Student: What surface does this minibinder cover on its target, a bacterial six-bladed beta-propeller?

The target sequence is: MREGNAIYQVDIEGNQLQRIAGTGEQGYTGDGGLAINCTFNGPKGIAYSRQDHCLYIVDTENHIIRRMSLATGIIDTVLGNGERGDGPDGDPLNCMTDRPHGVCVHEGIVYVTDSESHRVRAISGLM

The 63-residue starting binder is: MATVERVPDPRAVVELVRRRATVDDDPSFDRPDPNGPTFYARFRDDEARRRFRVDGRPVRLRR

Predicted complex (target, then binder):
Amino acid sequence: MREGNAIYQVDIEGNQLQRIAGTGEQGYTGDGGLAINCTFNGPKGIAYSRQDHCLYIVDTENHIIRRMSLATGIIDTVLGNGERGDGPDGDPLNCMTDRPHGVCVHEGIVYVTDSESHRVRAISGLM
Amino acid sequence: MATVERVPDPRAVVELVRRRATVDDDPSFDRPDPNGPTFYARFRDDEARRRFRVDGRPVRLRR
Repeated sequence: MREGNAIYQVDIEGNQLQRIAGTGEQGYTGDGGLAINCTFNGPKGIAYSRQDHCLYIVDTENHIIRRMSLATGIIDTVLGNGERGDGPDGDPLNCMTDRPHGVCVHEGIVYVTDSESHRVRAISGLM
Repeated sequence: MATVERVPDPRAVVELVRRRATVDDDPSFDRPDPNGPTFYARFRDDEARRRFRVDGRPVRLRR
């Protein structure tokens, strides 16, 4: 049922984990709402950003990057539109990607390995 | 105001990203403070989650 379509927070001192994003169902729903109620499609990379207290999630089979506020629990798309493609540069929500896998945040820039387009992409101005 | 651009020479950035784009990445996780009590994880499926251990100890699903 929840076949890799959810994100967990692990509390090492409490020896427990908790689902914090994704219902486990496969899909591309829930932007603008609580991340616990969203759907993902085969998410891969994740990166925590201290600067904006957000979790960046590579939603690989939806060809997008999602961002979840850890303060509010709200999730949105920050790169891509759900369509496979390669660009164009400019507005992140018009930039199509192709099965991105990795993400990191460095000095306020979100870097994405957009695997099947053979690109690395940099998103500035998110935070 | 956000913008996205291709990185012209990705080699230095690849070192920063260092995420393997494979189905063998299980779990995928990020830990904000290597000595802190919290990290974030994605598992391939529920069985992988149930097998997951921290310091050899099982981790209980809350809820």

Tutor: It covers mostly strands near both ends of the target chain. The binder's first strand pairs with the target around Ala122, its third strand pairs with target Tyr8 and Val10, and its first helix lies against target Cys104 and Tyr111. Every structure and outcome here is computed by a predictive model rather than measured.

Student: Binder Asp46, in the second helix, only grazes target Arg2 and Tyr8. How does D46E compare with the starting design in affinity?

Tutor: It is predicted to match closely, so the start remains the running best. The longer Glu46 reaches target Glu3, putting like charges together, while binder Arg49 gains a salt bridge to that same glutamate. The effects may cancel.

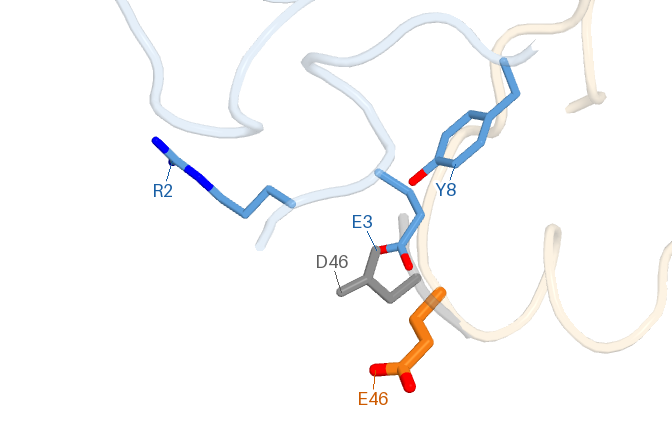
D46E is shown with the old side chain gray, the new one orange, and target Arg2, Glu3 and Tyr8 blue. These views use one predicted model apiece and draw its polar contacts as dashes; only those that persist from model to model count as bonds in the text.

Student: Binder Phe43, in the third strand, rests against target Tyr8 and Leu17. Is F43M expected to enhance or reduce affinity?

Tutor: It is expected to reduce it, and is dropped. The candidate cannot be placed reliably, so its contacts are unknown. A flexible methionine probably substitutes poorly for a flat ring against this aromatic and aliphatic patch.

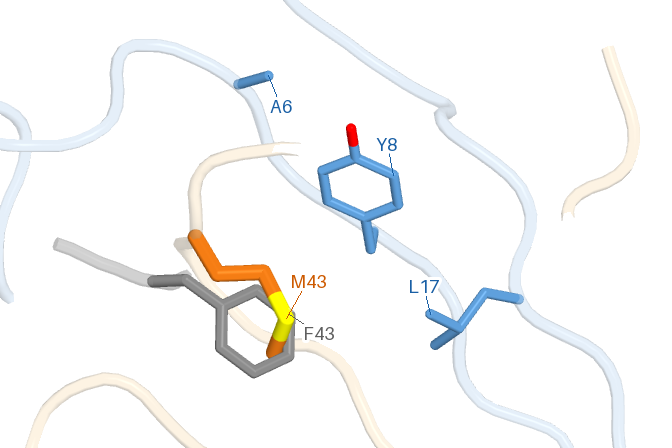
F43M is shown with target Ala6, Tyr8 and Leu17.

Student: In the binder's tail, Arg62 touches target Gln16 and Gln18 and pairs its backbone with Leu17. What does R62M do to affinity?

Tutor: The prediction leaves it about unchanged, and the running best stays. Met62 loses target Gln18 but keeps the other contacts, suggesting that the positive charge matters little here.

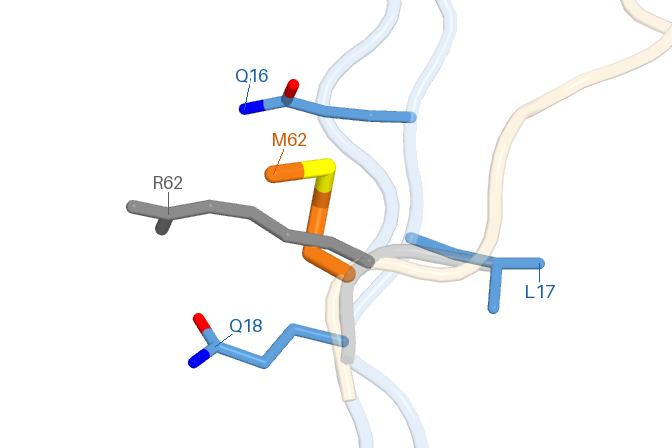
R62M is shown with target Gln16, Leu17 and Gln18.

Student: Binder Glu5 makes a backbone hydrogen bond with target Ala122, while Pro27, in the binder's second strand, has no steady target contact. How does E5F+P27L affect the thermodynamic favourability of binding?

Tutor: Predicted favourability goes up, making this the running best. Phe5 keeps the backbone bond and adds packing against target Ala122, while Leu27 still has no steady contact. Binder Thr3 trades a hydrogen bond to target Ser124 for one to Gly90. The ring may help, or removing proline may steady the second strand; the pair cannot tell us which.

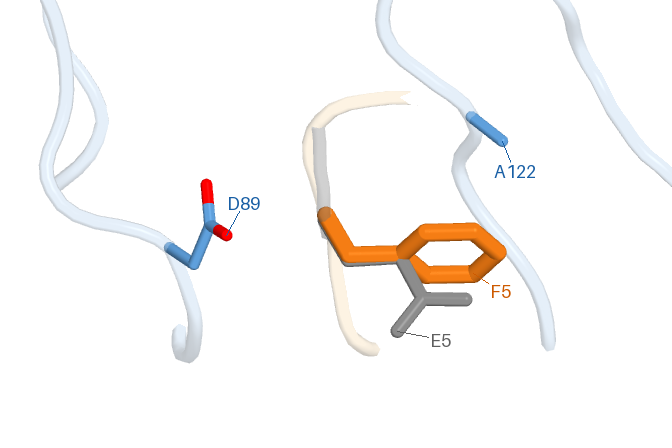
E5F is shown with target Asp89 and Ala122.

Student: Val17, in the binder's first helix, meets target Gly102, Cys104 and Thr113, and binder loop residue Pro32 lies on target Tyr48. Consider V17Y+P32Y. Does it raise, lower or preserve binding?

Tutor: It lowers predicted binding sharply and is discarded. Tyr17 exchanges target Thr113 for Val103, and Tyr32 scarcely reaches target Tyr48. Compact side chains may fit these sites better, though either change could be responsible.

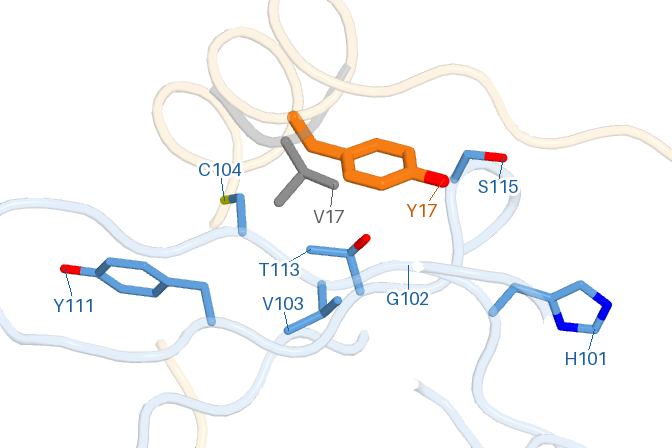
V17Y is shown with target residues including Gly102, Val103, Cys104 and Thr113.

Student: In a binder loop, Arg44 bonds through its backbone to target Gly4, and Asp45 brushes target Arg2, Glu3 and Gly4. Does R44E+D45Q improve complementarity?

Tutor: No, modelled binding worsens greatly. Both positions keep their contacts, but elsewhere the binder loses some with target Tyr8, Asn15 and Gln16. Rearranging the loop's charges may disturb the segment that follows it.

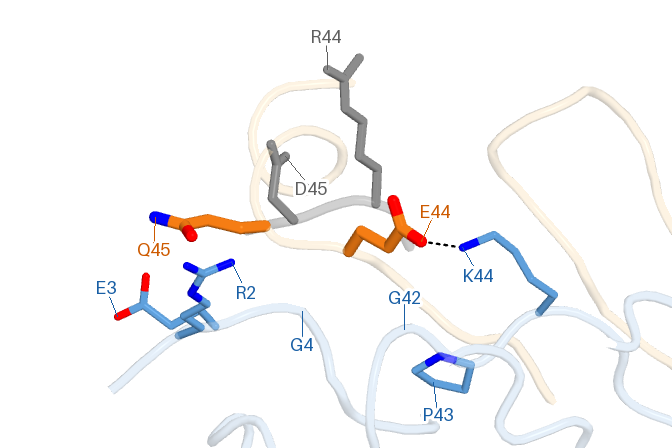
R44E+D45Q is shown with target residues including Arg2, Glu3 and Gly4.

Student: Binder Arg49, in the second helix, leans on target Tyr8 and Leu17, and binder Val59 lies along target Asn15, Gln16 and Leu17. How does R49W+V59N compare with the running best?

Tutor: Its predicted affinity falls far short, with no trustworthy bound arrangement. Tryptophan may be too bulky, or asparagine too polar to replace valine's packing, but the two effects cannot be separated.

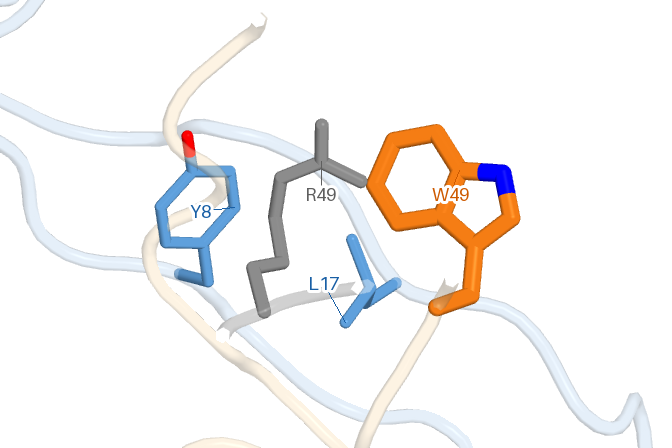
R49W is laid onto the earlier design's pose beside target Tyr8 and Leu17.

Student: Ser28, in the binder's second strand, hydrogen-bonds to the backbone of target Lys44. Is S28A expected to enhance or reduce affinity?

Tutor: Neither is expected, so serine stays. Ala28 lacks the hydroxyl and only skims target Lys44, Gly45 and Ile46. Binder Arg42 gains a bond to that lysine's backbone, which may compensate.

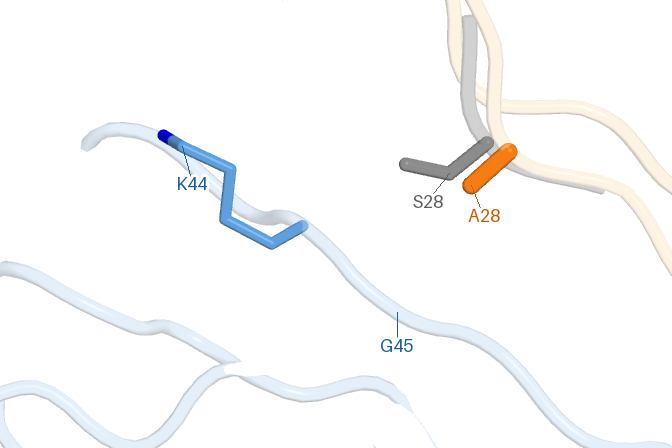
S28A is shown with target Lys44 and Gly45.

Student: Binder Phe5 packs and pairs with target Ala122. Binder Arg60 makes backbone bonds to target Asn15 and Leu17, and touches and hydrogen-bonds to Gln16. How does F5E+R60E alter affinity?

Tutor: Computed affinity stays about level, and the running best stands. Both glutamates keep the backbone bonds but lose the other contacts, so backbone pairing may matter most at these positions. This also cautions against crediting Phe5 alone for the earlier gain.

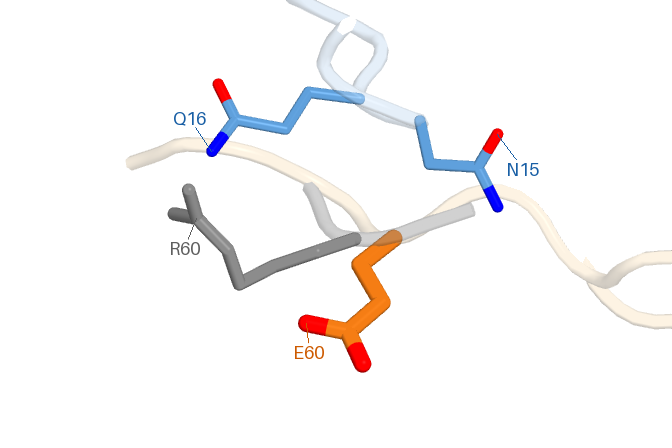
R60E is shown with target Asn15 and Gln16.

Student: Pro10, in the binder's first helix, sits against target Val120. How is the favourability of binding affected by P10V?

Tutor: It goes up in the prediction, and this candidate becomes the running best. The new valine still touches target Val120, and neighbouring contacts shift: binder Val17 leaves target Gly102 and reaches Val120, while binder Ala21 picks up Gly102. Replacing the rigid proline may let the helix settle differently on this largely nonpolar surface.

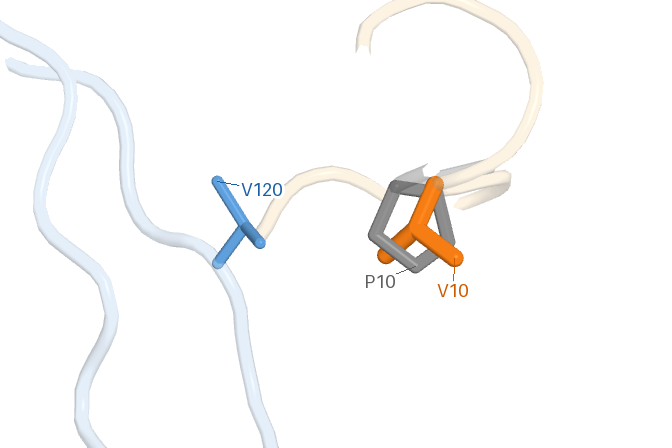
P10V is shown with target Val120.

Student: Binder Asp45 now rests against target Glu3. Consider D45E. Does it raise, lower or preserve binding?

Tutor: It greatly lowers predicted binding, and no dependable complex emerges. The charge is the same, so length or loop geometry may be the issue. The earlier candidate with glutamine here fits that idea, although it carried another change too.

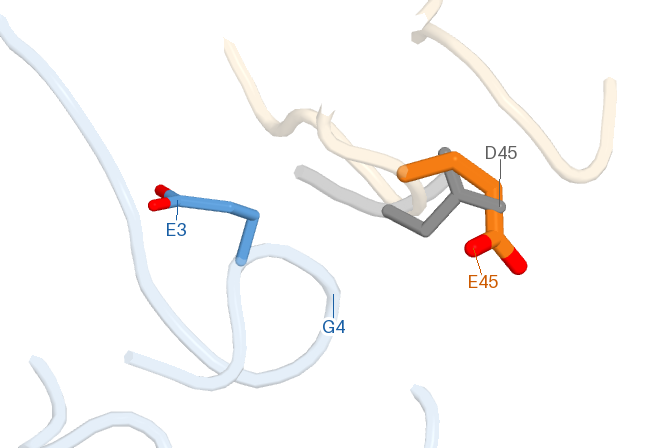
D45E is shown with target Glu3 and Gly4.

Student: Binder Arg60 pairs its backbone with target Asn15 and Leu17. Does R60Y improve complementarity?

Tutor: No, binding is predicted to worsen, so arginine stays. Tyr60 keeps both backbone pairings, while packing shifts around the binder's first strand and helix. The local contacts do not explain the loss.

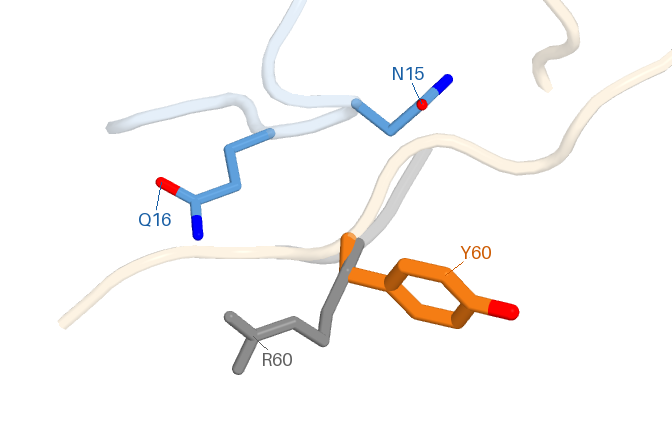
R60Y is shown with target Asn15 and Gln16.

Student: Binder Val4 nestles among target Leu79, Pro92, Cys95 and Ile123, with a backbone bond to Gly90. Binder loop residue Pro37 pairs with target Ile12 and touches Glu13. How does V4Y+P37I compare with the running best?

Tutor: It falls far short in predicted affinity, and its position on the target is uncertain. Tyrosine may overfill the hydrophobic pocket that holds valine, although losing proline could also reshape the loop before the third strand.

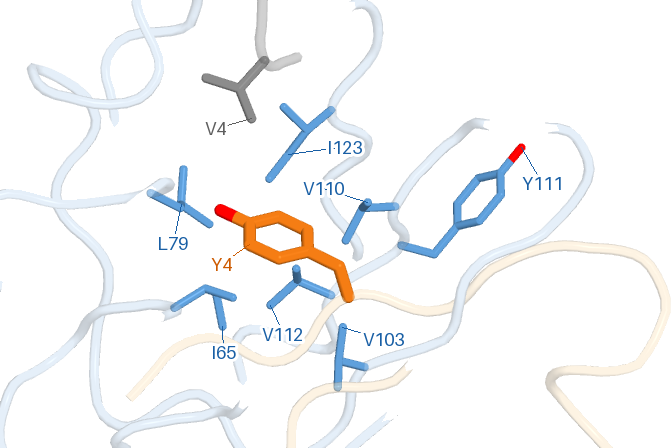
V4Y is laid onto the earlier design's pose among target residues including Leu79, Val110 and Ile123.

Student: Phe39, in the binder's third strand, covers target Val10 and Ile12 and makes a backbone bond with that valine. Is F39G expected to enhance or reduce affinity?

Tutor: It is expected to enhance it, giving a new running best. Gly39 keeps the backbone bond, while binder Phe29 now reaches target Val10, binder Arg31 reaches Ile12, and binder Ser28 reaches Ile46. Removing the ring apparently makes room for the second strand and its adjoining loop to cover the same hydrophobic patch.

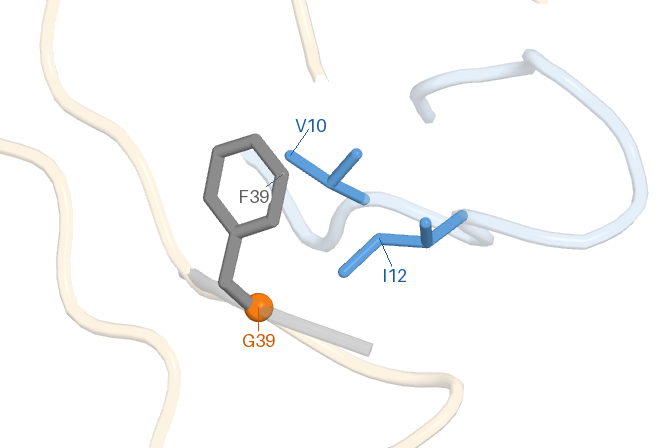
F39G is shown with target Val10 and Ile12.

Student: Phe52, in a binder loop, also touches target Val10. What does F52E do to affinity?

Tutor: It lowers predicted affinity by a large margin and is rejected. Glu52 has no lasting contact with the target. A carboxylate favors water and probably cannot replace a ring against nonpolar valine.

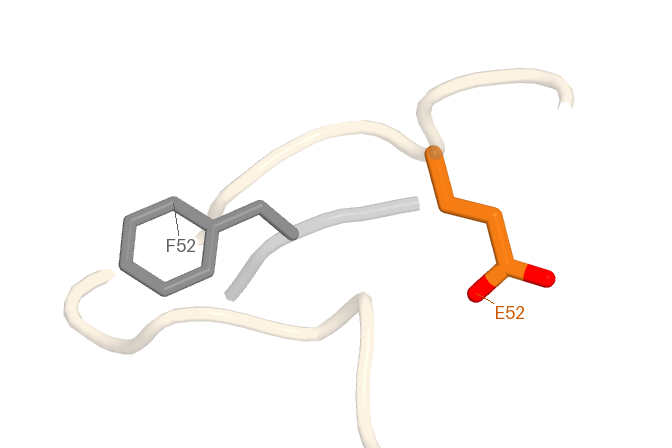
F52E is shown with the old binder laid onto the new pose and no target residue close enough to draw.

Student: Binder Thr3 hydrogen-bonds to the backbone of target Gly90 and pairs with Ser124. Binder Arg60 pairs with target Asn15 and Leu17 and touches Gln16. How does T3S+R60E affect the favourability of binding?

Tutor: It is essentially unaffected in the model, so neither change is kept. The Gly90 bond and Gln16 contact disappear, but backbone pairing survives, again suggesting that it does most of the work at these positions.

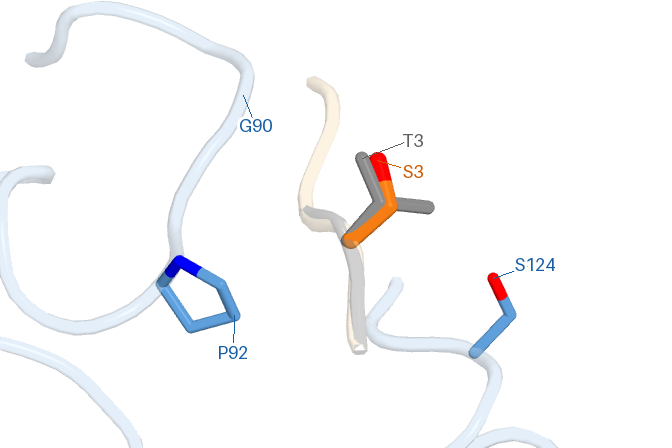
T3S is shown with target Gly90, Pro92 and Ser124.

Student: Val13, in the binder's first helix, lies against target Tyr111. Consider V13E. Does it raise, lower or preserve binding?

Tutor: It roughly preserves predicted binding, and valine stays. Glu13 hardly meets the tyrosine, but binder Val7 gains contacts with target Tyr111, Arg121 and Ala122. These may offset the losses, which include the salt bridge from binder Arg6 to target Asp89.

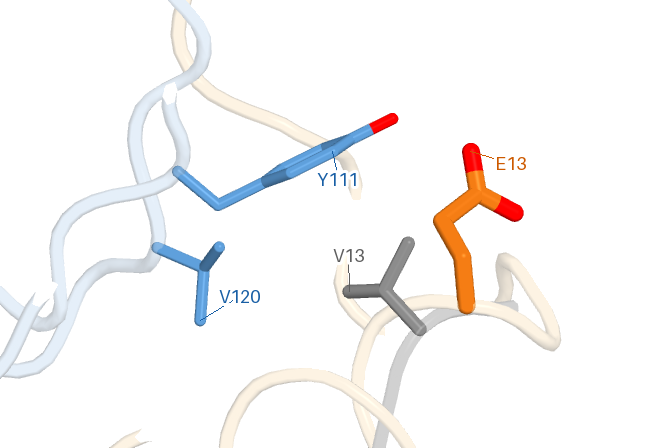
V13E is shown with target Tyr111 and Val120.

Student: Pro58, in the binder's tail, makes only glancing contact with target Asn15. Does P58T improve complementarity?

Tutor: No, computed binding is much worse, and the binder has no reliable placement. So slight a contact cannot explain that. Proline's restricted backbone may hold the following residues ready to pair with the target.

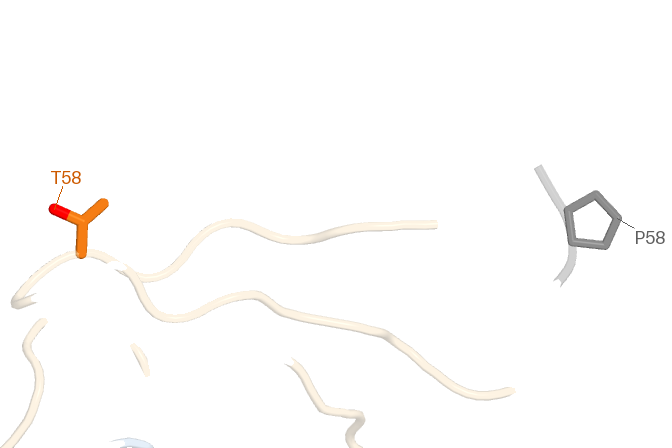
P58T is laid onto the earlier design's pose, with no target residue near enough to draw.

Student: Binder Phe5 now touches target Asp89 and Ala122, with a backbone bond to the latter. How does F5R compare with the running best?

Tutor: It matches closely in predicted affinity and is not adopted. Arg5 retains only the backbone bond. Together with the earlier return to glutamate, this suggests that the ring is dispensable.

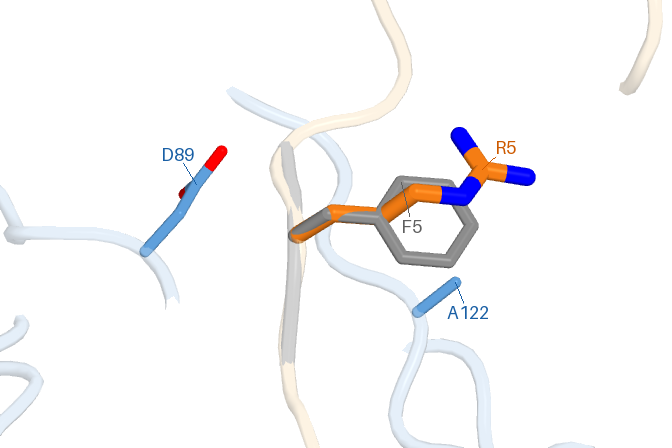
F5R is shown with target Asp89 and Ala122.

Student: Which design is best overall?

Tutor: The one carrying E5F+P27L, P10V and F39G. It is predicted to bind far better than the start, and its interface is modelled with confidence.

Its sequence is: MATVFRVPDVRAVVELVRRRATVDDDLSFDRPDPNGPTGYARFRDDEARRRFRVDGRPVRLRR

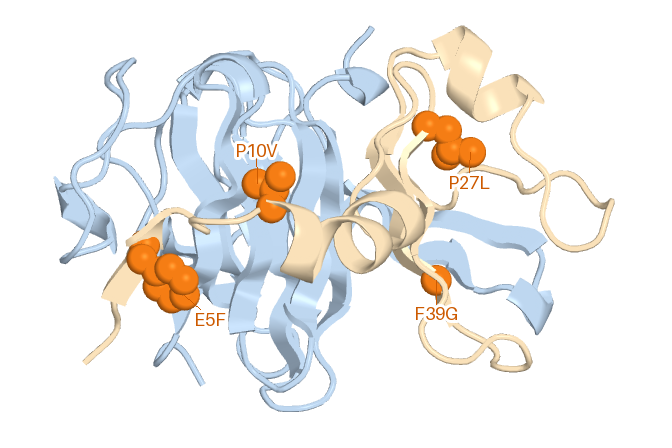
The whole final complex is shown with the target pale blue, the binder pale orange, and side chains that differ from the start as orange spheres.

Student: What does this target want from a binder?

Tutor: The predictions favor backbone pairing along three stretches: the binder's first strand with target Ala122 and Ser124, its third strand with target Tyr8 and Val10, and its tail with target Asn15 and Leu17. Binder positions 3, 5, 60 and 62 tolerate some variety while that pairing holds, though tyrosine at 60 is disfavored.

Around this framework they favor nonpolar side chains of fitting size. Binder Val4 occupies the pocket by target Leu79 and Ile123, valine at binder position 10 suits target Val120, binder Phe43 covers target Tyr8 and Leu17, and binder Phe52 covers target Val10. At binder position 39, glycine does better than phenylalanine, probably by letting neighbours pack. Binder Leu27 is worth keeping, though its contribution is never isolated.

The predictions argue against methionine at binder position 43, glutamate at 52, and even modest changes to Asp45 or Pro58, which may shape their loops. They also disfavor the pairs that put large aromatics at binder positions 4, 17, 32 or 49, although no single change in those pairs can take the blame.